Target, a DUF370 domain-containing protein from an unclassified Bacillus: MYVHVGEDVLVQSNDIIAILDKGSVHDSPIMLEFFQIRNHEIINLSKGEYKSIIITKHQVYLSPLASNTLNKRTKYGSQQISFK

Starting binder, a nanobody of 125 residues: QVQLVESGGGSVQAGGSLRLSCAASGSTLSTHVIGWFRQAPGKEREGVAALNPARGSTYYADSVKGRFTVSLDNAKNTVYLQMNSLKPEDTALYYCAAGLAPKNLRRFPIGMGYWGQGTQVTVSA

In silico complex, binder last:
């Protein structure tokens, strides 16, 4: 039920609302304004370049892992998970 | 895609001044936290200054407070780093970077979404 989202940080897979590529957010003025006015803490897990943005029920994470990598670690956003 | 291009680096004698520029394309800087970072040879990259335009807040490393000023020109989508009273220890490759704004700017942001290629600043004694 836990997913490594970068470094030593674990997030419960059931808490994950969305896993976004950073371009999806940074290319959207509406999304950028939304993050500017939120009271939720943004937790930056990267020491250099972050590649993905993870929205959870409680907090937002900036992860050095690509969205594809995170999707493979979770069933939440995986496009390759087949039912049956 | 956000692209950041630094300019304005060069050589100057101690006590001199330089102004670095960071022009952005692909997104509006006013909706980001913008940071200036530097890395001297053989040292870890360190944060120098940061600006959150939406909140009107800035942050400076202790080593540069009172000497460096960060500012944003919204019309040109360009952030500046004014560096005054330069010292030889300010010699480094200076990077511009942009990322999502934190709730508060009490801590200098370490990771950013987009980075420039850097501009060299050399301060001779």
């Amino acid at each position: 039920m836990y997913v490594h989202v970068g470094e030593d940080v674990l997030v419960q897979s059931n808490d994950i609302i969305a896993i976004l590529d950073k371009g999806s957010v940074h290319d959207s003025p509406i999304m950028l304004e939304f993050f500017q006015i939120r009271n939720h803490e943004i937790i930056n897990l990267s020491k250099g370049e972050y590649k993905s943005i993870i929205i959870t029920k409680h907090q937002v994470y900036l992860s050095p892992l690509a969205s594809n990598t995170l999707n493979k670690r979770t069933k939440y956003g995986s496009q390759q998970i087949s039912f049956k | 895609q956000v692209q950041l291009v630094e300019s304005g680096g060069g050589s100057v004698q101690a006590g001199g001044s330089l102004r670095l520029s960071c022009a952005a394309s692909g997104s509006t800087l006013s909706t980001h936290v913008i940071g200036w970072f530097r890395q001297a040879p053989g040292k870890e990259r360190e944060g120098v200054a940061a600006l959150n335009p939406a909140r009107g807040s800035t942050y400076y490393a202790d080593s540069v407070k009172g000497r460096f000023t960060v500012s944003l020109d919204n019309a040109k989508n360009t952030v500046y780093l004014q560096m005054n009273s330069l010292k030889p220890e300010d010699t480094a490759l200076y990077y511009c970077a942009a990322g999502l704004a934190p709730k508060n700017l009490r801590r200098f942001p370490i990771g950013m979404g987009y980075w420039g290629q850097g501009t060299q600043v050399t301060v001779s004694a």

The site spans the target's helical residues from K22 to H40, a strand and loop from I42 to Y50, and the strand residues I53 and L62. At the start, the binder's CDR1 and CDR2 meet target H26, L32 and Q36, while CDR3 reaches from K22 to Y50 and sets L100 against H26, F35, I53 and L62. Numbering is sequential along each chain, with no antibody scheme applied. All structures here are predicted, and every binding outcome is computed from their interfaces rather than measured.

## Variant 1: T31M

T31M, in CDR1, is predicted to stabilize the complex. Threonine rests against target L32 and hydrogen-bonds to Q36 through its backbone. Methionine keeps both interactions and also reaches E33, although binder R55 loses its hydrogen bond to the Q36 backbone. The longer, nonpolar side chain probably covers more of this helical surface. The variant becomes the baseline.

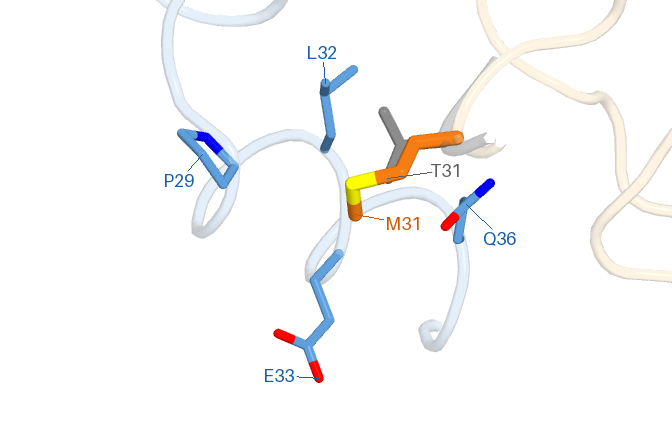
T31M near target P29, L32, E33 and Q36, with the old side chain in gray, the new one in orange and target residues in blue. Each close-up shows one of several predicted models, with close polar atoms joined by dashes; some don't hold up in repeat predictions, and the text doesn't count them.

## Variant 2: G26E, Y114D

Together, G26E in CDR1 and Y114D in CDR3 score below the baseline. The aspartate forms a salt bridge with target K22 and a hydrogen bond with H26, but gives up the tyrosine's packing against both. The glutamate brings a negative charge close to target D27, and binder S27 and H32 lose their hydrogen bonds to H26. Repulsion or lost aromatic contact could outweigh the salt bridge, and neither change is kept.

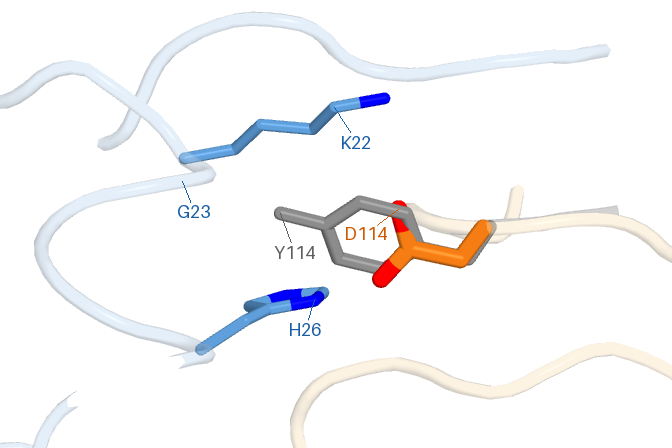
Y114D beside target K22, G23 and H26.

## Variant 3: G99H, I110F, G113N, Y114H

The predicted effect of G99H, I110F, G113N and Y114H, all in CDR3, is strongly negative. No reliable pose emerges, so only the former contacts are known: G99 grazes target H26 and Y50, I110 lies against K47, the G113 backbone bonds to K22, and Y114 covers K22 and H26. Replacing the glycines may crowd the loop, but no single change can be blamed.

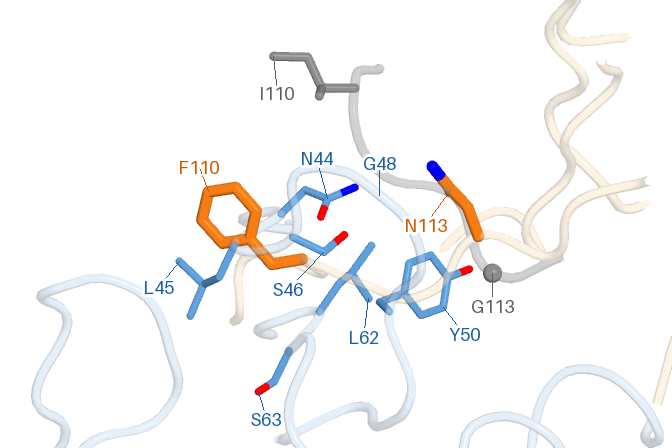
I110F and G113N overlaid on the baseline pose, near target N44, S46, G48 and Y50.

## Variant 4: G99V, L100Y

G99V with L100Y is predicted to impair binding severely, and the model cannot place the binder with confidence. In the baseline, L100 sits among target V25, H26, F35, I53 and L62, with its backbone bonded to Y50. A larger, hydroxyl-bearing ring may fit this mostly nonpolar pocket poorly, or the branched valine next door may distort the loop.

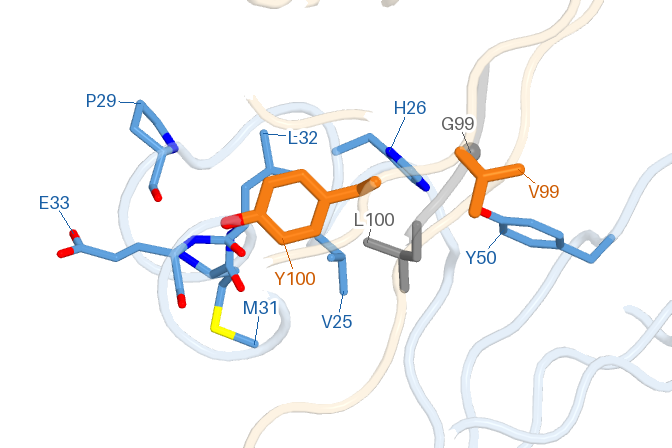
L100Y and G99V superimposed on the baseline pose, with target V25, H26, L32 and Y50.

## Variant 5: S27T, S30G, M31A, A54P

Combining S27T, S30G and M31A in CDR1 with A54P in CDR2 is predicted to be harmful. T27 preserves the hydrogen bond to the target H26 backbone, and P54 makes fuller contact with Q36, while G30 loses the serine's faint touch on that residue. A31 still meets L32 but no longer reaches E33. This fits the advantage of methionine in variant 1, although the other changes may contribute. The baseline stands.

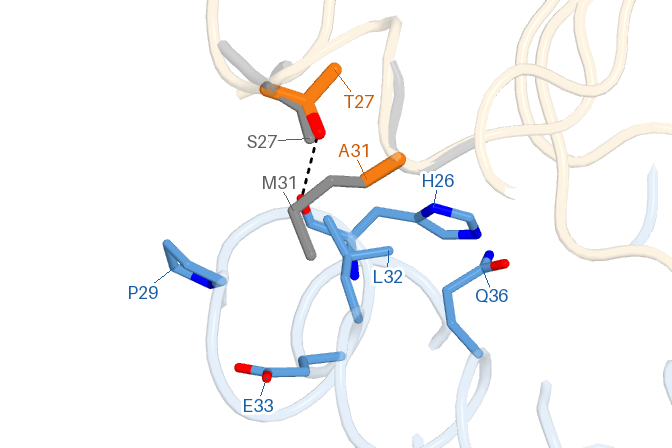
M31A and S27T alongside target H26, P29, L32, E33 and Q36.

## Variant 6: P102A, K103R

The CDR3 pair P102A and K103R is predicted to improve binding. Alanine settles against target I42, which proline only brushes. R103 gives up the lysine's contact and hydrogen bond with N39, and instead forms backbone-to-backbone hydrogen bonds with I42 and N44. Binder A101 now meets N39, while M31 loses its bond to Q36 and L100 its contact with I53.

Proline lacks an amide hydrogen and restricts the chain, so removing it may let the loop pair with the target strand. The credit cannot be divided, and both changes enter the baseline.

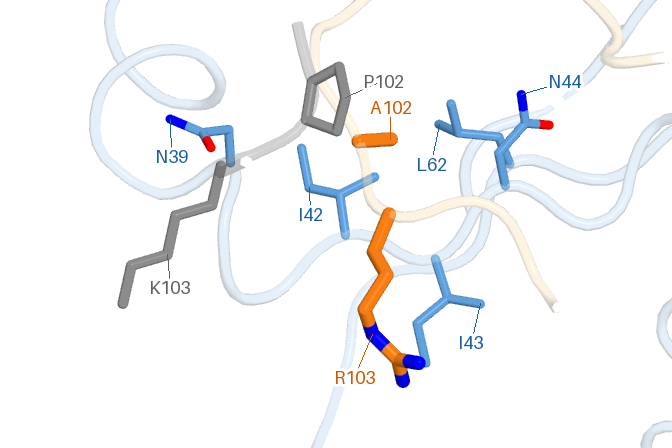
K103R and P102A near target N39, I42, I43 and N44, with the previous binder overlaid on the new pose.

## Variant 7: H32V, S57T, A101P, R107H

With H32V, S57T, A101P and R107H, the design scores above the baseline. In CDR1, valine keeps the contact with target L32 but drops the histidine's hydrogen bond to H26. In CDR3, P101 touches Q36 as well as N39, and its ring may steady the loop. Positions 57 and 107 make no lasting target contact before or after.

Elsewhere, binder N52 gains a hydrogen bond to Q36, M31 recovers its own, and L100 returns to I53, while S27 loses its bond to H26. A closer fit around Q36 is a plausible explanation. All four changes are carried forward.

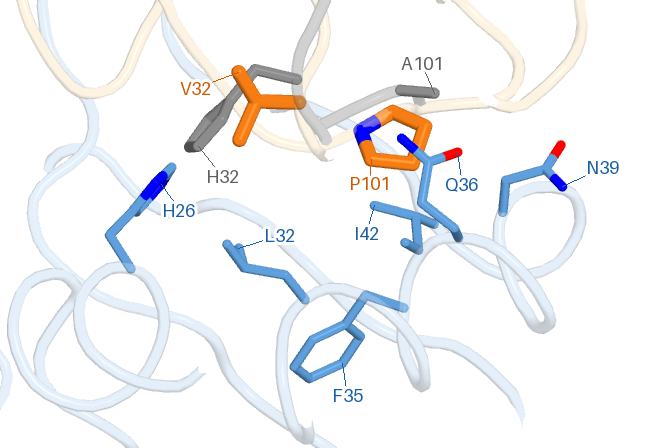
A101P and H32V with target H26, L32, F35, Q36 and N39.

## Variant 8: R55N, P101L, R103K, M112D

R55N, P101L, R103K and M112D are predicted to destabilize the complex greatly, leaving no dependable pose. In the baseline, R55 and P101 lean on target N39, R103 lies along H40 and I43, and the M112 backbone pairs with G48 and Y50. Aspartate could in principle make the same backbone bonds, but its charge may be costly in a sheltered position. The cause remains unresolved.

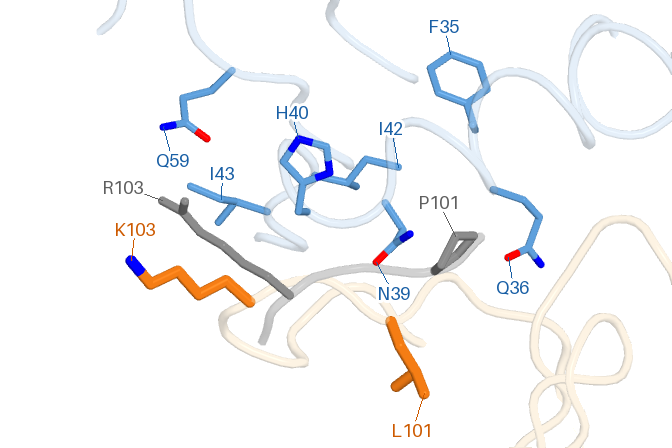
R103K and P101L laid onto the baseline pose, near target Q36, N39, H40 and I43.

## Variant 9: P109L, G111N

For P109L with G111N, the predicted effect is strongly negative, and the binder's placement is uncertain. P109 only skims target K47, whereas G111 uses its backbone to hydrogen-bond with N44 and S46. So close an approach may leave no room for a side chain, though losing the proline could also loosen CDR3.

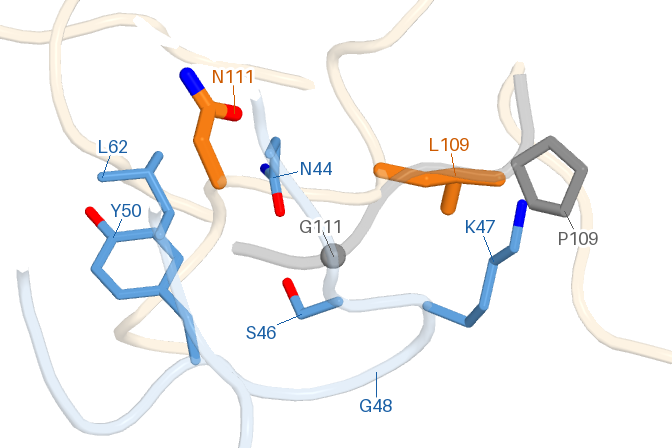
G111N and P109L superimposed on the baseline pose, beside target N44, S46, K47 and G48.

## Variant 10: G111L

G111L alone scores far below the baseline. The binder shifts, and the backbone at 111 bonds to target Y50 instead of N44 and S46. Binder P101 gains contact with L32 and F35, and R55 bonds to the Q36 backbone, but M31 and A54 lose interactions with Q36 and L100 leaves V25. The new contacts do not compensate, which suggests that the baseline pose depends on glycine's small size or backbone freedom.

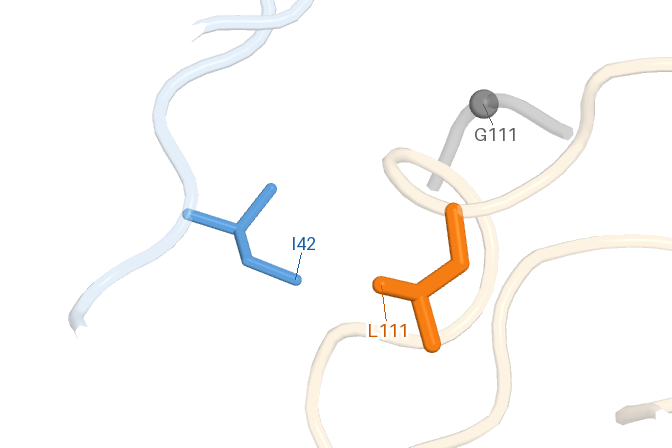
G111L and target I42, with the previous binder overlaid on the new pose.

## Variant 11: G99L, R103N, N104Q, M112N

The CDR3 changes G99L, R103N, N104Q and M112N are predicted to be very harmful, and no trustworthy pose results. Baseline N104 rests on target N44 and hydrogen-bonds to its backbone, a geometry that the longer glutamine may miss. Asparagine at 103 may be too short to cover H40 and I43. With G99 and M112 also replaced, these remain possibilities.

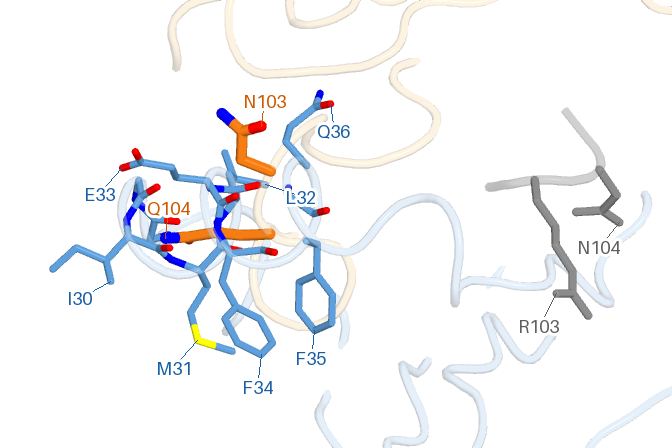
R103N and N104Q overlaid on the baseline pose, with target residues S28 to I37.

## Variant 12: V33I, G99F, L100Y, G111D

A large predicted loss of binding follows V33I, G99F, L100Y and G111D, with no well-defined complex. V33 in CDR1 has only marginal contact with target Q36. The CDR3 changes add bulk in and beside the pocket that holds L100, and put a charged group where G111 approaches N44 and S46. Given variant 10, replacing G111 might be enough by itself.

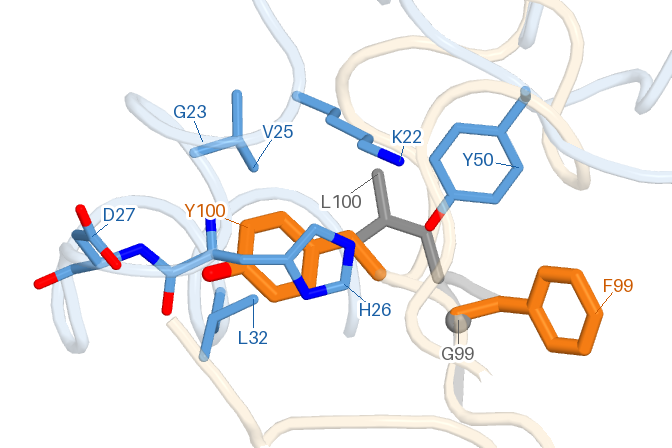
L100Y and G99F laid onto the baseline pose, near target V25, H26, L32 and Y50.

## Variant 13: V33S

The single change V33S is predicted to destabilize the complex markedly. Valine only grazes target Q36 and serine makes no steady contact, so the contacts do not explain a loss this large. Valine may instead support the binder's own loops, a role that a small polar residue would fill poorly.

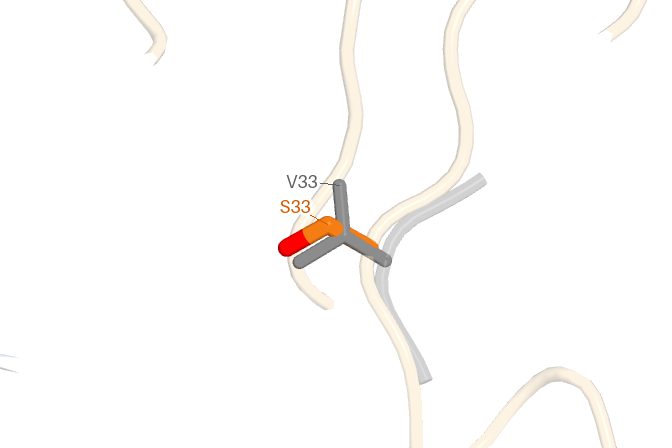
V33S, with no target residue close enough to be drawn.

## Variant 14: M31D, L100D, G113N, Y114F

M31D, L100D, G113N and Y114F together score far below the baseline and yield no credible pose. M31 normally lies against target P29 and L32, and L100 occupies the pocket around F35. Aspartate at either position would have to shed water with no obvious positive partner. That is a likely cost, though the changes at G113 and Y114, beside K22, may add to it.

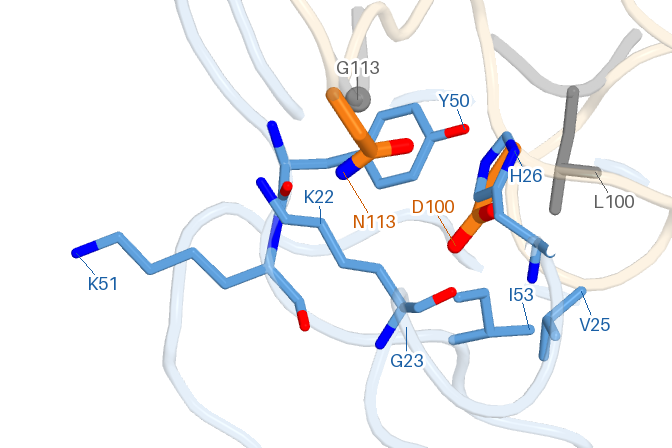
L100D and G113N superimposed on the baseline pose, with target K22, V25, H26 and I53.

## Variant 15: L100F, P109G, I110S, Y114Q

The set L100F, P109G, I110S and Y114Q is predicted to impair binding sharply, and its pose is unreliable. Phenylalanine remains nonpolar but is larger and flatter than leucine. Serine and glutamine replace side chains that cover target N44 and the K22 and H26 surface, respectively, while glycine adds flexibility. Poorer packing and a looser CDR3 are both plausible causes.

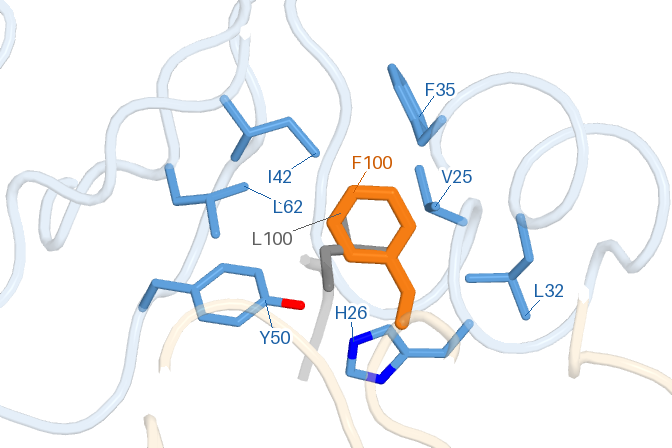
L100F among target V25, H26, F35 and L62.

## Variant 16: P101I, Y114G

P101I paired with Y114G has a strongly negative predicted effect, with no convincing placement of the binder. Glycine removes the ring that lies against target K22 and H26, and isoleucine removes the proline's backbone constraint beside Q36 and N39. Either could matter, although variant 6 shows that alanine can also serve at 101.

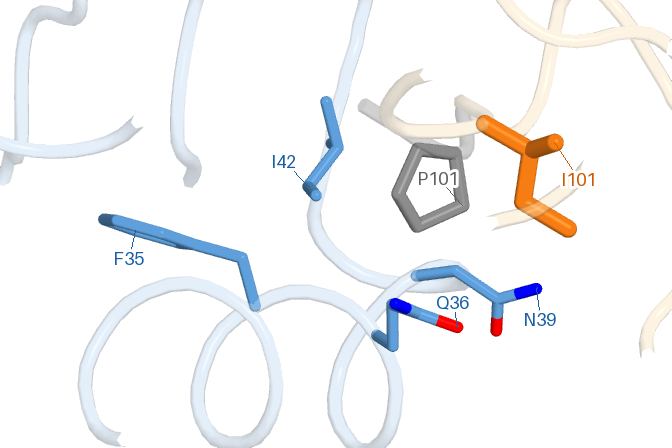
P101I near target F35, Q36, N39 and I42.

## Variant 17: R55H, P101W, I110T, G113R

R55H, P101W, I110T and G113R are predicted to be highly harmful, and the model settles on no firm pose. Tryptophan may be too large for the space by target Q36 and N39, and arginine at 113 would bring a positive charge near K22. The shorter residues at 55 and 110 could also thin the contacts with N39 and N44.

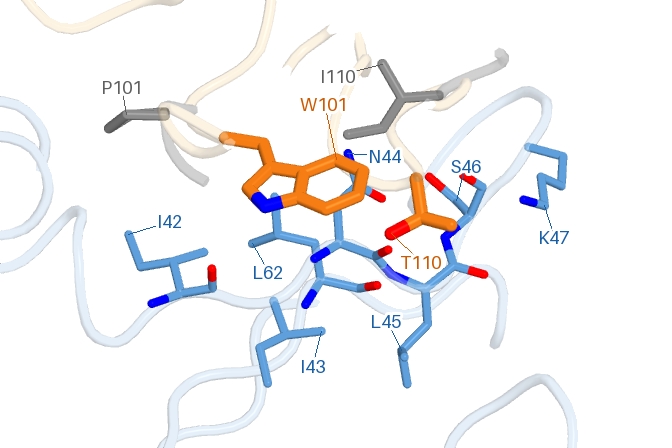
P101W and I110T overlaid on the baseline pose, with target I42, N44, K47 and L62.

## Variant 18: G99D

On its own, G99D scores far below the baseline and leaves the pose undetermined. Glycine makes only slight contact with target H26 and Y50, yet every variant that replaces it, whether with histidine, valine, leucine, phenylalanine or aspartate, fares much worse. Only this one isolates the position. Lack of room, or a backbone shape that positions L100, would explain the pattern better than charge alone.

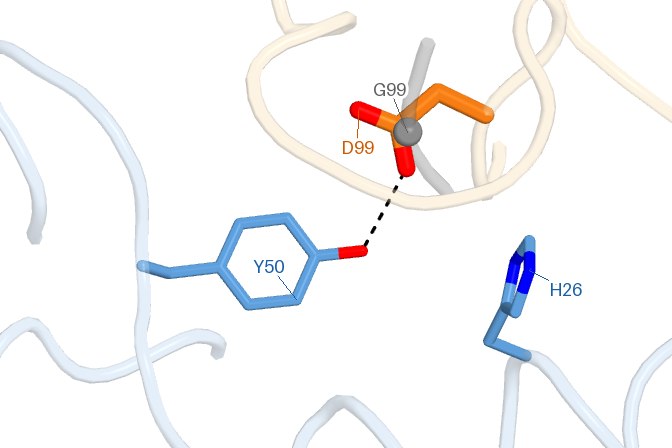
G99D beside target H26 and Y50.

## The resulting design

Variant 7 is the best design overall. It carries T31M, H32V, S57T, A101P, P102A, K103R and R107H, has a confidently modelled interface, and is predicted to bind far better than the starting nanobody.

Final sequence: QVQLVESGGGSVQAGGSLRLSCAASGSTLSMVVIGWFRQAPGKEREGVAALNPARGTTYYADSVKGRFTVSLDNAKNTVYLQMNSLKPEDTALYYCAAGLPARNLRHFPIGMGYWGQGTQVTVSA

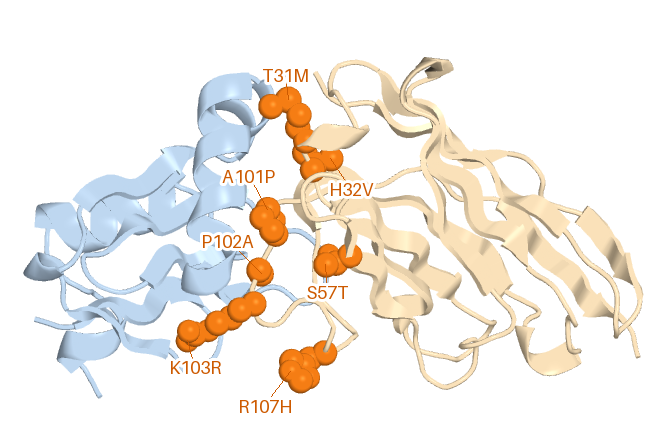
The whole final complex, with the target in pale blue, the binder in pale orange and the side chains that differ from the start as orange spheres.

## What the target wants from a binder

The predictions favor a CDR3 that combines nonpolar packing with backbone hydrogen bonds. Leucine at binder position 100 fills the pocket of target V25, H26, F35, I53 and L62, and tyrosine at 114 covers K22 and H26, although neither is ever changed alone. P101, A102 and R103 suit the stretch from Q36 to I43, and the backbones of R103, G111 and M112 pair with the target between I42 and Y50. In CDR1, a long nonpolar side chain such as methionine at 31 is favored against the helix bearing L32.

The clearest things to avoid are replacing glycine at 99 or 111 and putting serine in place of V33, all positions whose side chains offer the target little or nothing. Less direct evidence argues against aromatic or acidic residues at 100, bulky residues at 101, loss of Y114, and negative charge near target D27.